Client: The target is a GFA family protein from Xanthomonadales: MAAPRLQDAGLEAARLEGACHCGAVRVSIPAAAVGVVICHCGDCRRLHGNGFAMLVADRDAVAWSGDADRVRHRTSPGVQRSFCPHCGSRLAKEPDDAPKLLLSAGLFDDARDRGAIRHLHVESAPTWDAVPPASPAA

The starting nanobody, numbered sequentially, is: EVQLVESGGGLVQAGGSLRLFCAASGFTLSDYPSAWLRQAPGKRREWVALILPGGTTYYADSVKDRFTISRDNAKNTVSLQMNSLKPEDTAIYFCARTWAGIPELWGQGTQVTVSS

Computed backbone of the complex, before any changes:
Amino acid sequence: MAAPRLQDAGLEAARLEGACHCGAVRVSIPAAAVGVVICHCGDCRRLHGNGFAMLVADRDAVAWSGDADRVRHRTSPGVQRSFCPHCGSRLAKEPDDAPKLLLSAGLFDDARDRGAIRHLHVESAPTWDAVPPASPAA
Amino acid sequence: EVQLVESGGGLVQAGGSLRLFCAASGFTLSDYPSAWLRQAPGKRREWVALILPGGTTYYADSVKDRFTISRDNAKNTVSLQMNSLKPEDTAIYFCARTWAGIPELWGQGTQVTVSS
Repeated sequence: MAAPRLQDAGLEAARLEGACHCGAVRVSIPAAAVGVVICHCGDCRRLHGNGFAMLVADRDAVAWSGDADRVRHRTSPGVQRSFCPHCGSRLAKEPDDAPKLLLSAGLFDDARDRGAIRHLHVESAPTWDAVPPASPAA
Repeated sequence: EVQLVESGGGLVQAGGSLRLFCAASGFTLSDYPSAWLRQAPGKRREWVALILPGGTTYYADSVKDRFTISRDNAKNTVSLQMNSLKPEDTAIYFCARTWAGIPELWGQGTQVTVSS
């Protein structure tokens, strides 16, 4: 028995507001419905220098604005990564046809209160990336 | 094992108050968002209230100013204070642990019935 999506529930008036370093690209997401993942795969490490921390949000709830000719780079089949062409800030991991979008957590100043962080592909983390012990399994 | 158990439901007259409790075992509630959802007969389950690990709360418009979600970290419980109850509030109320807006662990629910 599935619950309705939180973003459709009418609870959410508050949004998290994020921006790239230069401010040209801005993004808004529902504050209540986000989770944090850190992906340690080779693509994320090569692009970001370490694990890539992202906020997970429903794709159709993400609102972009500003001078956003986001540049996209396809890193693997089914996945593009986007960045600001003016300052280089990483913006999002964008899976094709997926209901979720993964936004760089660094775009948002006040995103820390989102619950336990999920780590992906920890087997690929290099020794300099001190991945903390996983949260206890549910 | 991880578990959520709701309690405090019952029959109450319209205009009355009721407090629901949700006890967690096997994990620390304050590490996750906690929510109350409800399901009335013949209706879809709906979100009622959400509390984040840091204490920020959100409410459905239909219950805002009447219901209060709170968490007691020492007792590892989350509760829902329901005031000014209406017949429309009649439902089974469920406590949930969530992640990214997704309920991943549920209690069995507690019935609230509001008579007119």

Consultant: All structures and binding outcomes here are computed predictions, not measurements.

Client: What does Ala100→Pro in the nanobody's CDR3 do?

Consultant: It ranks worse. Ala100 lies lightly against the target's Ala33–Gly35 stretch, and with proline the complex cannot be modelled reliably. Proline restricts the backbone and removes its NH, which may not suit this loop.

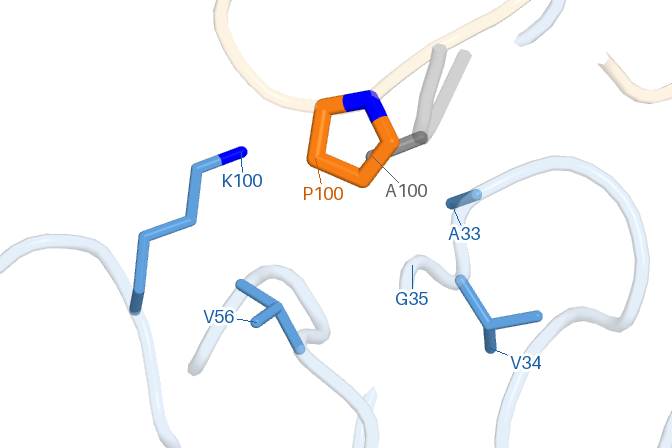
Ala100→Pro near target Ala33, Val34 and Gly35, with the old side chain gray, the new one orange and target residues blue. Throughout, dashed lines are the polar contacts of just the one model drawn; the text goes by what most predictions agree on, which may be fewer bonds.

Client: What about Tyr32→Ile in CDR1 with Leu52→Arg in CDR2?

Consultant: Predicted binding is reduced, and the placement becomes uncertain. Tyr32 rests on target Ala116, while Leu52 grazes target Asp113 and Arg114. Losing the ring or adding charge near Arg114 could be responsible.

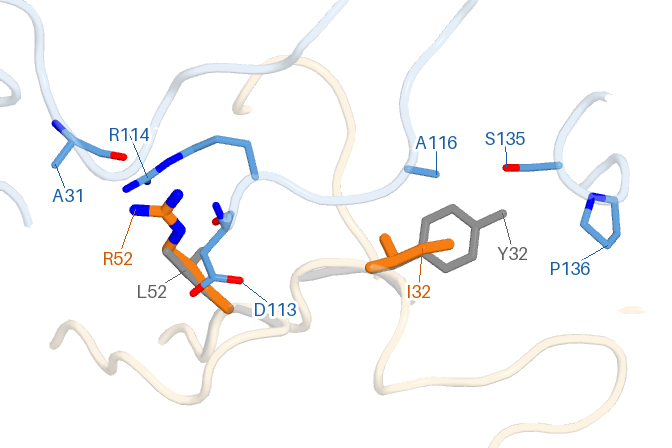
Tyr32→Ile and Leu52→Arg on the parent's pose, near target Asp113, Arg114 and Ala116.

Client: And Thr56→Arg in CDR2 with Ala100→Gly?

Consultant: The pair comes out behind, with no dependable pose. Thr56 only skims target Asp113, so little contact is at stake there. Glycine might loosen CDR3, but the effects cannot be separated.

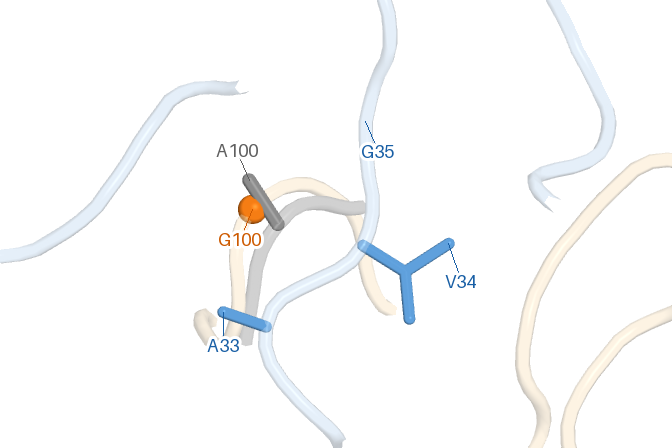
Ala100→Gly beside target Ala33, Val34 and Gly35.

Client: How do Pro53→Asn, Thr56→Ser and Ala100→Arg fare together?

Consultant: This is a poorer predicted binder, and its position is unresolved. The mutations remove a proline that leans on target Gly115 and put a long cation near target Lys100, both plausible costs.

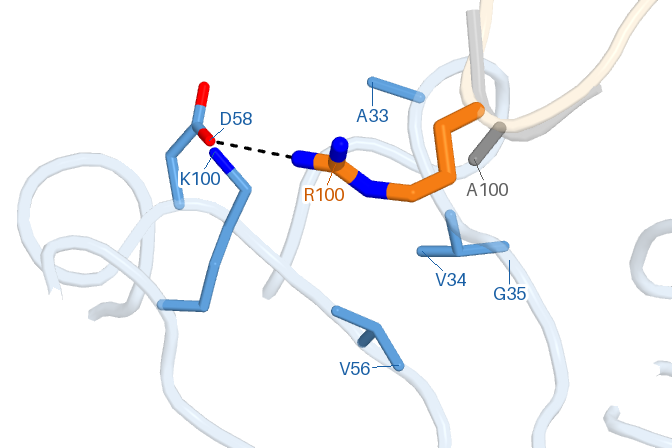
Ala100→Arg near target Val34, Val56, Asp58 and Lys100.

Client: What happens with Tyr58→Phe in CDR2?

Consultant: Predicted binding is essentially unchanged, so the parent sequence stays. Tyrosine covers target Leu11, Ala14, Ala31 and Ala32, and phenylalanine keeps Ala14 and Ala31. The hydroxyl seems dispensable on this nonpolar patch.

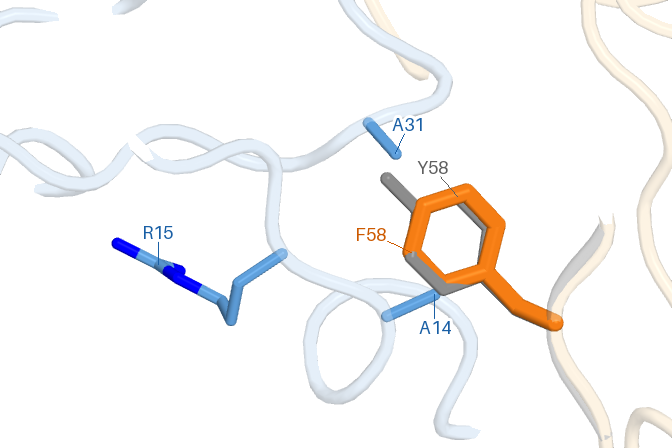
Tyr58→Phe beside target Ala14, Arg15 and Ala31.

Client: Next is Pro33→Tyr in CDR1, with Arg97→Leu and Gly101→Tyr in CDR3.

Consultant: That candidate ranks worse and yields no trustworthy complex. Arg97 lies against target Ala138, Pro33 brushes target Arg114 and Gly115, and Gly101 brushes target Leu6 and Ala33. The added rings may crowd the interface, though no mutation is isolated.

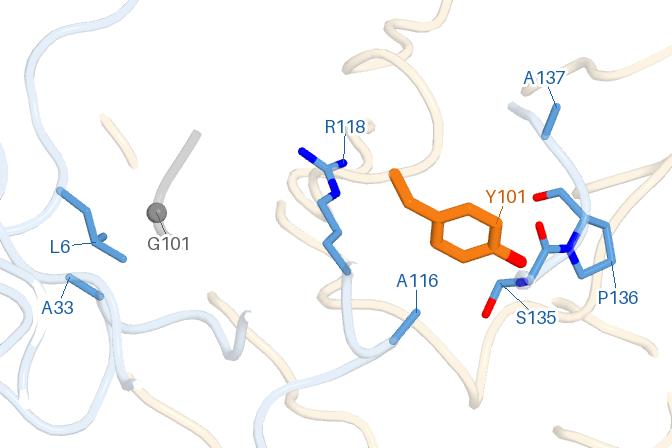
Gly101→Tyr on the parent's pose, near target Leu6 and Ala33.

Client: What if Tyr58→Phe comes with Gly55→Tyr?

Consultant: Predicted binding is improved, and this becomes the parent sequence. Phe58 sits on target Ala31 and Ala32, and framework Trp106 gains target Met1. Since Phe58 alone is neutral, Tyr55 or the pairing seems to matter. Yet Tyr55, like the glycine, hardly reaches target Asp113, so its contacts offer no explanation.

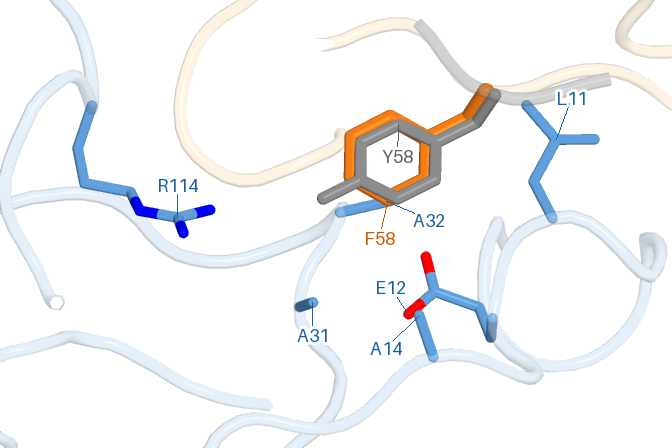
Tyr58→Phe near target Leu11, Ala14, Ala31 and Ala32.

Client: How about Gly54→Ser in CDR2?

Consultant: It is predicted to bind more weakly. The glycine backbone hydrogen-bonds to target Asp113, whereas serine merely rests against that residue. Glycine probably allows a turn geometry that serine disfavors.

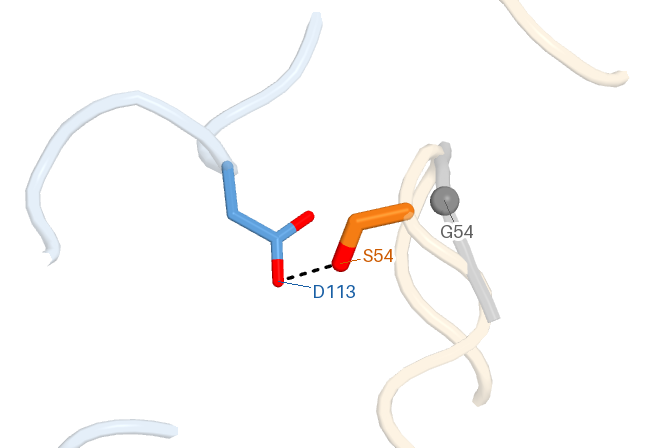
Gly54→Ser beside target Asp113.

Client: And Thr56→Tyr with Ala100→Lys?

Consultant: They rank far worse, leaving the pose in doubt. Both enlarge residues with only faint contacts, Thr56 by target Asp113 and Ala100 by target Ala33–Gly35, Val56 and Lys100. Every candidate replacing Ala100 so far falls behind, which suggests alanine suits that spot.

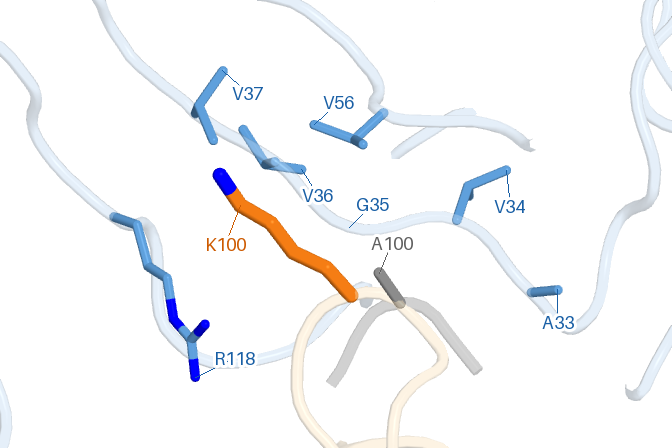
Ala100→Lys on the parent's pose, near target Ala33–Val37 and Val56.

Client: What does Pro103→Asn in CDR3 do?

Consultant: It ranks about level and is not kept. Proline's contact with target Ala3 disappears, and asparagine finds no lasting partner. The nanobody shifts, and framework Trp47 trades its hydrogen bond to target Pro4 for a backbone bond with Ala9, so losses and gains may cancel.

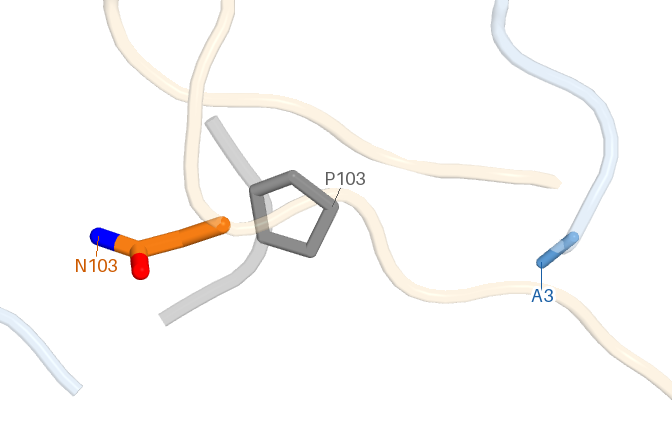
Pro103→Asn beside target Ala3.

Client: What about Pro53→Asn, Phe58→Trp and Ile102→Arg?

Consultant: This candidate comes out far behind, with no credible placement. In the parent sequence, Pro53 lies along target Asp113–Gly115, Phe58 covers target Ala31 and Ala32, and Ile102 grazes target Lys100. Lost proline contacts, a bulkier ring or charge repulsion could each contribute.

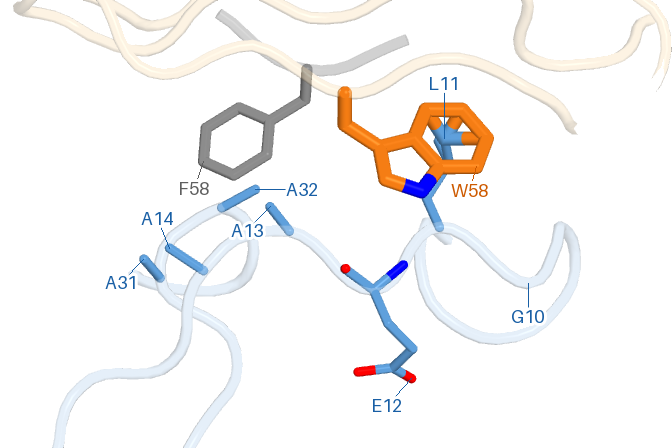
Phe58→Trp near target Leu11, Ala14, Ala31 and Ala32.

Client: And Pro33→Tyr by itself?

Consultant: Predicted binding is about the same, so proline stays. Where proline brushes target Arg114 and Gly115, tyrosine hydrogen-bonds to the backbone of target Val34. However, Gly54 loses its bond to target Asp113, which looks like an even trade.

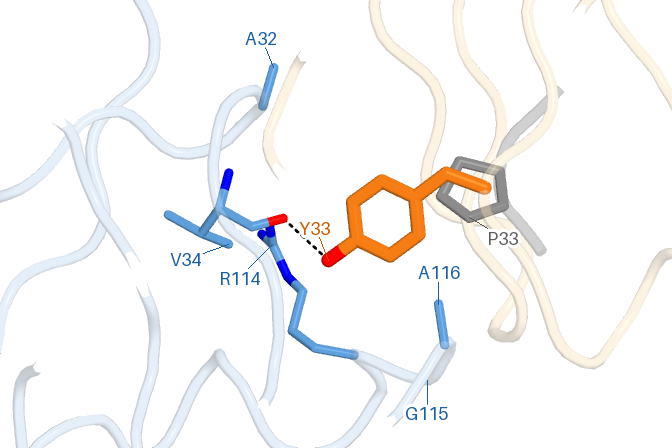
Pro33→Tyr near target Val34, Arg114 and Gly115.

Client: How does Trp99→Gln in CDR3 fare?

Consultant: It is a far poorer predicted binder. Tryptophan spreads across target Gly35, Val37, Val56 and Arg118 and hydrogen-bonds to the backbone of Ala116. Glutamine can donate a hydrogen bond but lacks the broad ring, and no reliable complex emerges. Trp99 appears to be an anchor.

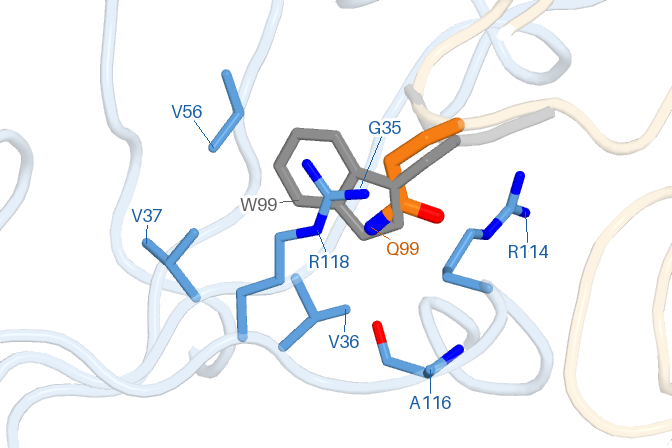
Trp99→Gln on the parent's pose, near target Gly35, Val37, Ala116 and Arg118.

Client: What happens with Thr98→Ile and Pro103→Phe, both in CDR3?

Consultant: They rank far better and enter the parent sequence. Ile98 meets target Ala32, where threonine has no stable contact. Phe103 reaches target Pro4, Arg5, Leu6, Ala9 and Leu11, where proline has only Ala3. The pose shifts, and Trp47 swaps its hydrogen bond to target Pro4 for bonds to the backbones of Ala9 and Gly10. Covering more nonpolar surface probably explains the gain, though neither mutation can claim it alone.

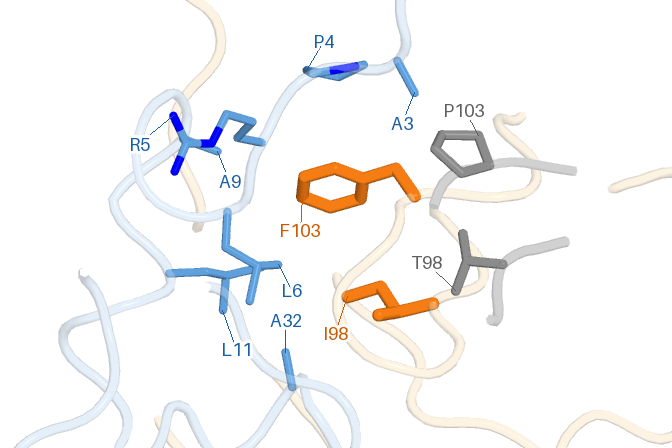
Thr98→Ile and Pro103→Phe near target Pro4, Leu6, Ala9, Leu11 and Ala32.

Client: And Leu50→Lys in CDR2 with Gly101→Trp?

Consultant: Predicted binding is greatly reduced, and the pose becomes unreliable. Leu50 nestles among target Leu11, Ala31 and Ala32, an unpromising place for a charge. Gly101 shares a backbone hydrogen bond with target Ala32, so tryptophan may have too little room. Either could do the damage.

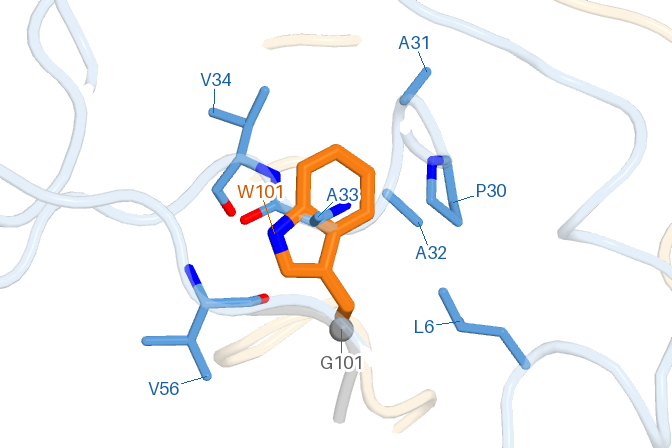
Gly101→Trp on the parent's pose, near target Leu6, Ala32, Ala33 and Val56.

Client: What about Arg97→Phe with Phe103→Glu?

Consultant: The pair is predicted to bind far more weakly. Removing Arg97 takes a like charge away from target Arg118, but neither new residue holds a contact. Phe103's spread over target Pro4 to Leu11 is gone, and Trp99 loses its hold on target Gly35, Val37 and Arg118. Those losses likely outweigh any electrostatic relief.

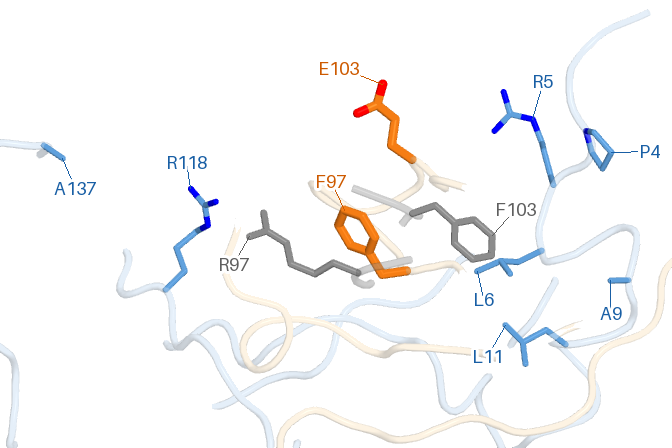
Arg97→Phe and Phe103→Glu near target Pro4, Leu6, Leu11 and Arg118.

Client: How does Thr56→Arg do alone?

Consultant: It comes out ahead in the prediction and is carried forward. Thr56 has no consistent partner here, while arginine is long enough to lie against target Asp110 and form a salt bridge. Its earlier setback may reflect the accompanying Ala100→Gly or the earlier pose.

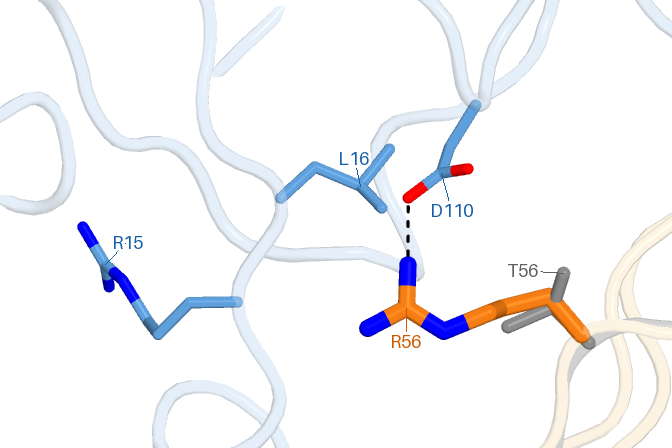
Thr56→Arg near target Arg15, Leu16 and Asp110.

Client: And Tyr55→Gly, Arg56→Lys and Gly101→Ser together?

Consultant: They rank better, and all are kept. Position 55 has no persistent contact either way, and lysine preserves the salt bridge to target Asp110. Ser101 retains the backbone bond with target Ala32 and adds a hydrogen bond to the backbone of target Val56. Ala100 also settles against that valine, while Leu50 loses target Ala32. Serine's extra bond is a plausible reason, but it is not isolated.

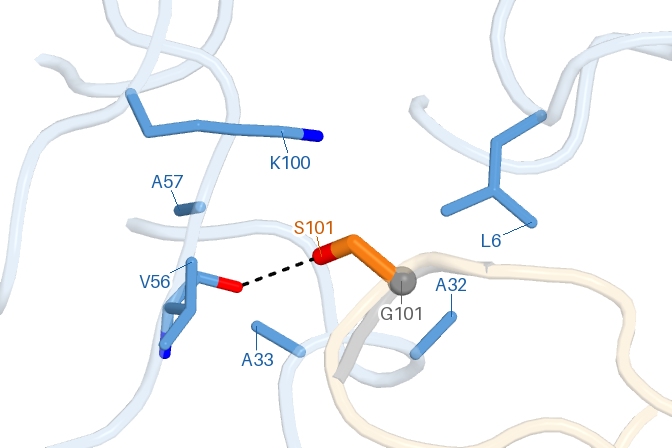
Gly101→Ser near target Ala32, Ala33 and Val56.

Client: Which design is best overall?

Consultant: That last candidate, which ranks far better than the start and has a confidently predicted interface. It carries Thr56→Lys, Tyr58→Phe, Thr98→Ile, Gly101→Ser and Pro103→Phe: EVQLVESGGGLVQAGGSLRLFCAASGFTLSDYPSAWLRQAPGKRREWVALILPGGKTFYADSVKDRFTISRDNAKNTVSLQMNSLKPEDTAIYFCARIWASIFELWGQGTQVTVSS

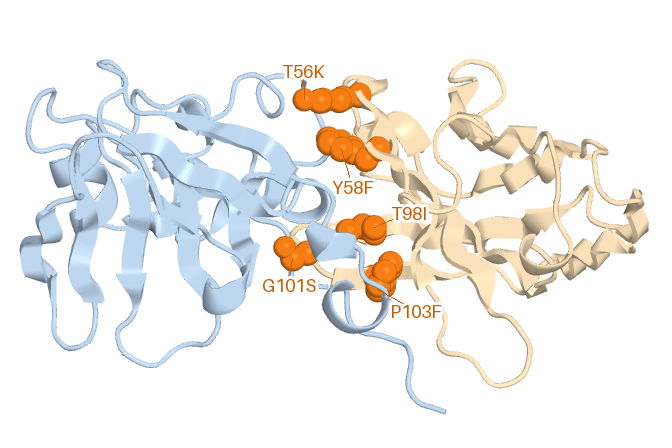
The final complex, with the target pale blue, the nanobody pale orange and side chains that differ from the start as orange spheres.

Client: So what does this target want from a binder?

Consultant: The predictions favor a hydrophobic core built around CDR3. That means tryptophan at binder position 99 against target Gly35, Val37 and Arg118, and phenylalanine at 103 over the target's N-terminal patch, paired with isoleucine at 98. Trp47, Leu50 and an aromatic ring at 58 cover the nonpolar surface around target Leu11, Ala14 and Ala31.

Where backbones meet, they favor small residues: alanine at 100 and serine or glycine at 101. At the edge, arginine or lysine at 56 pairs with target Asp110, while binder Arg44 and Glu104 form salt bridges with target Asp8 and Arg118, although those two are never varied.

They disfavor glutamine at 99, proline at 100 and serine at 54. Bulk at 100 or 101, charge at 50 or 103, and losing Pro53 also look risky, though that evidence comes only from combined mutations.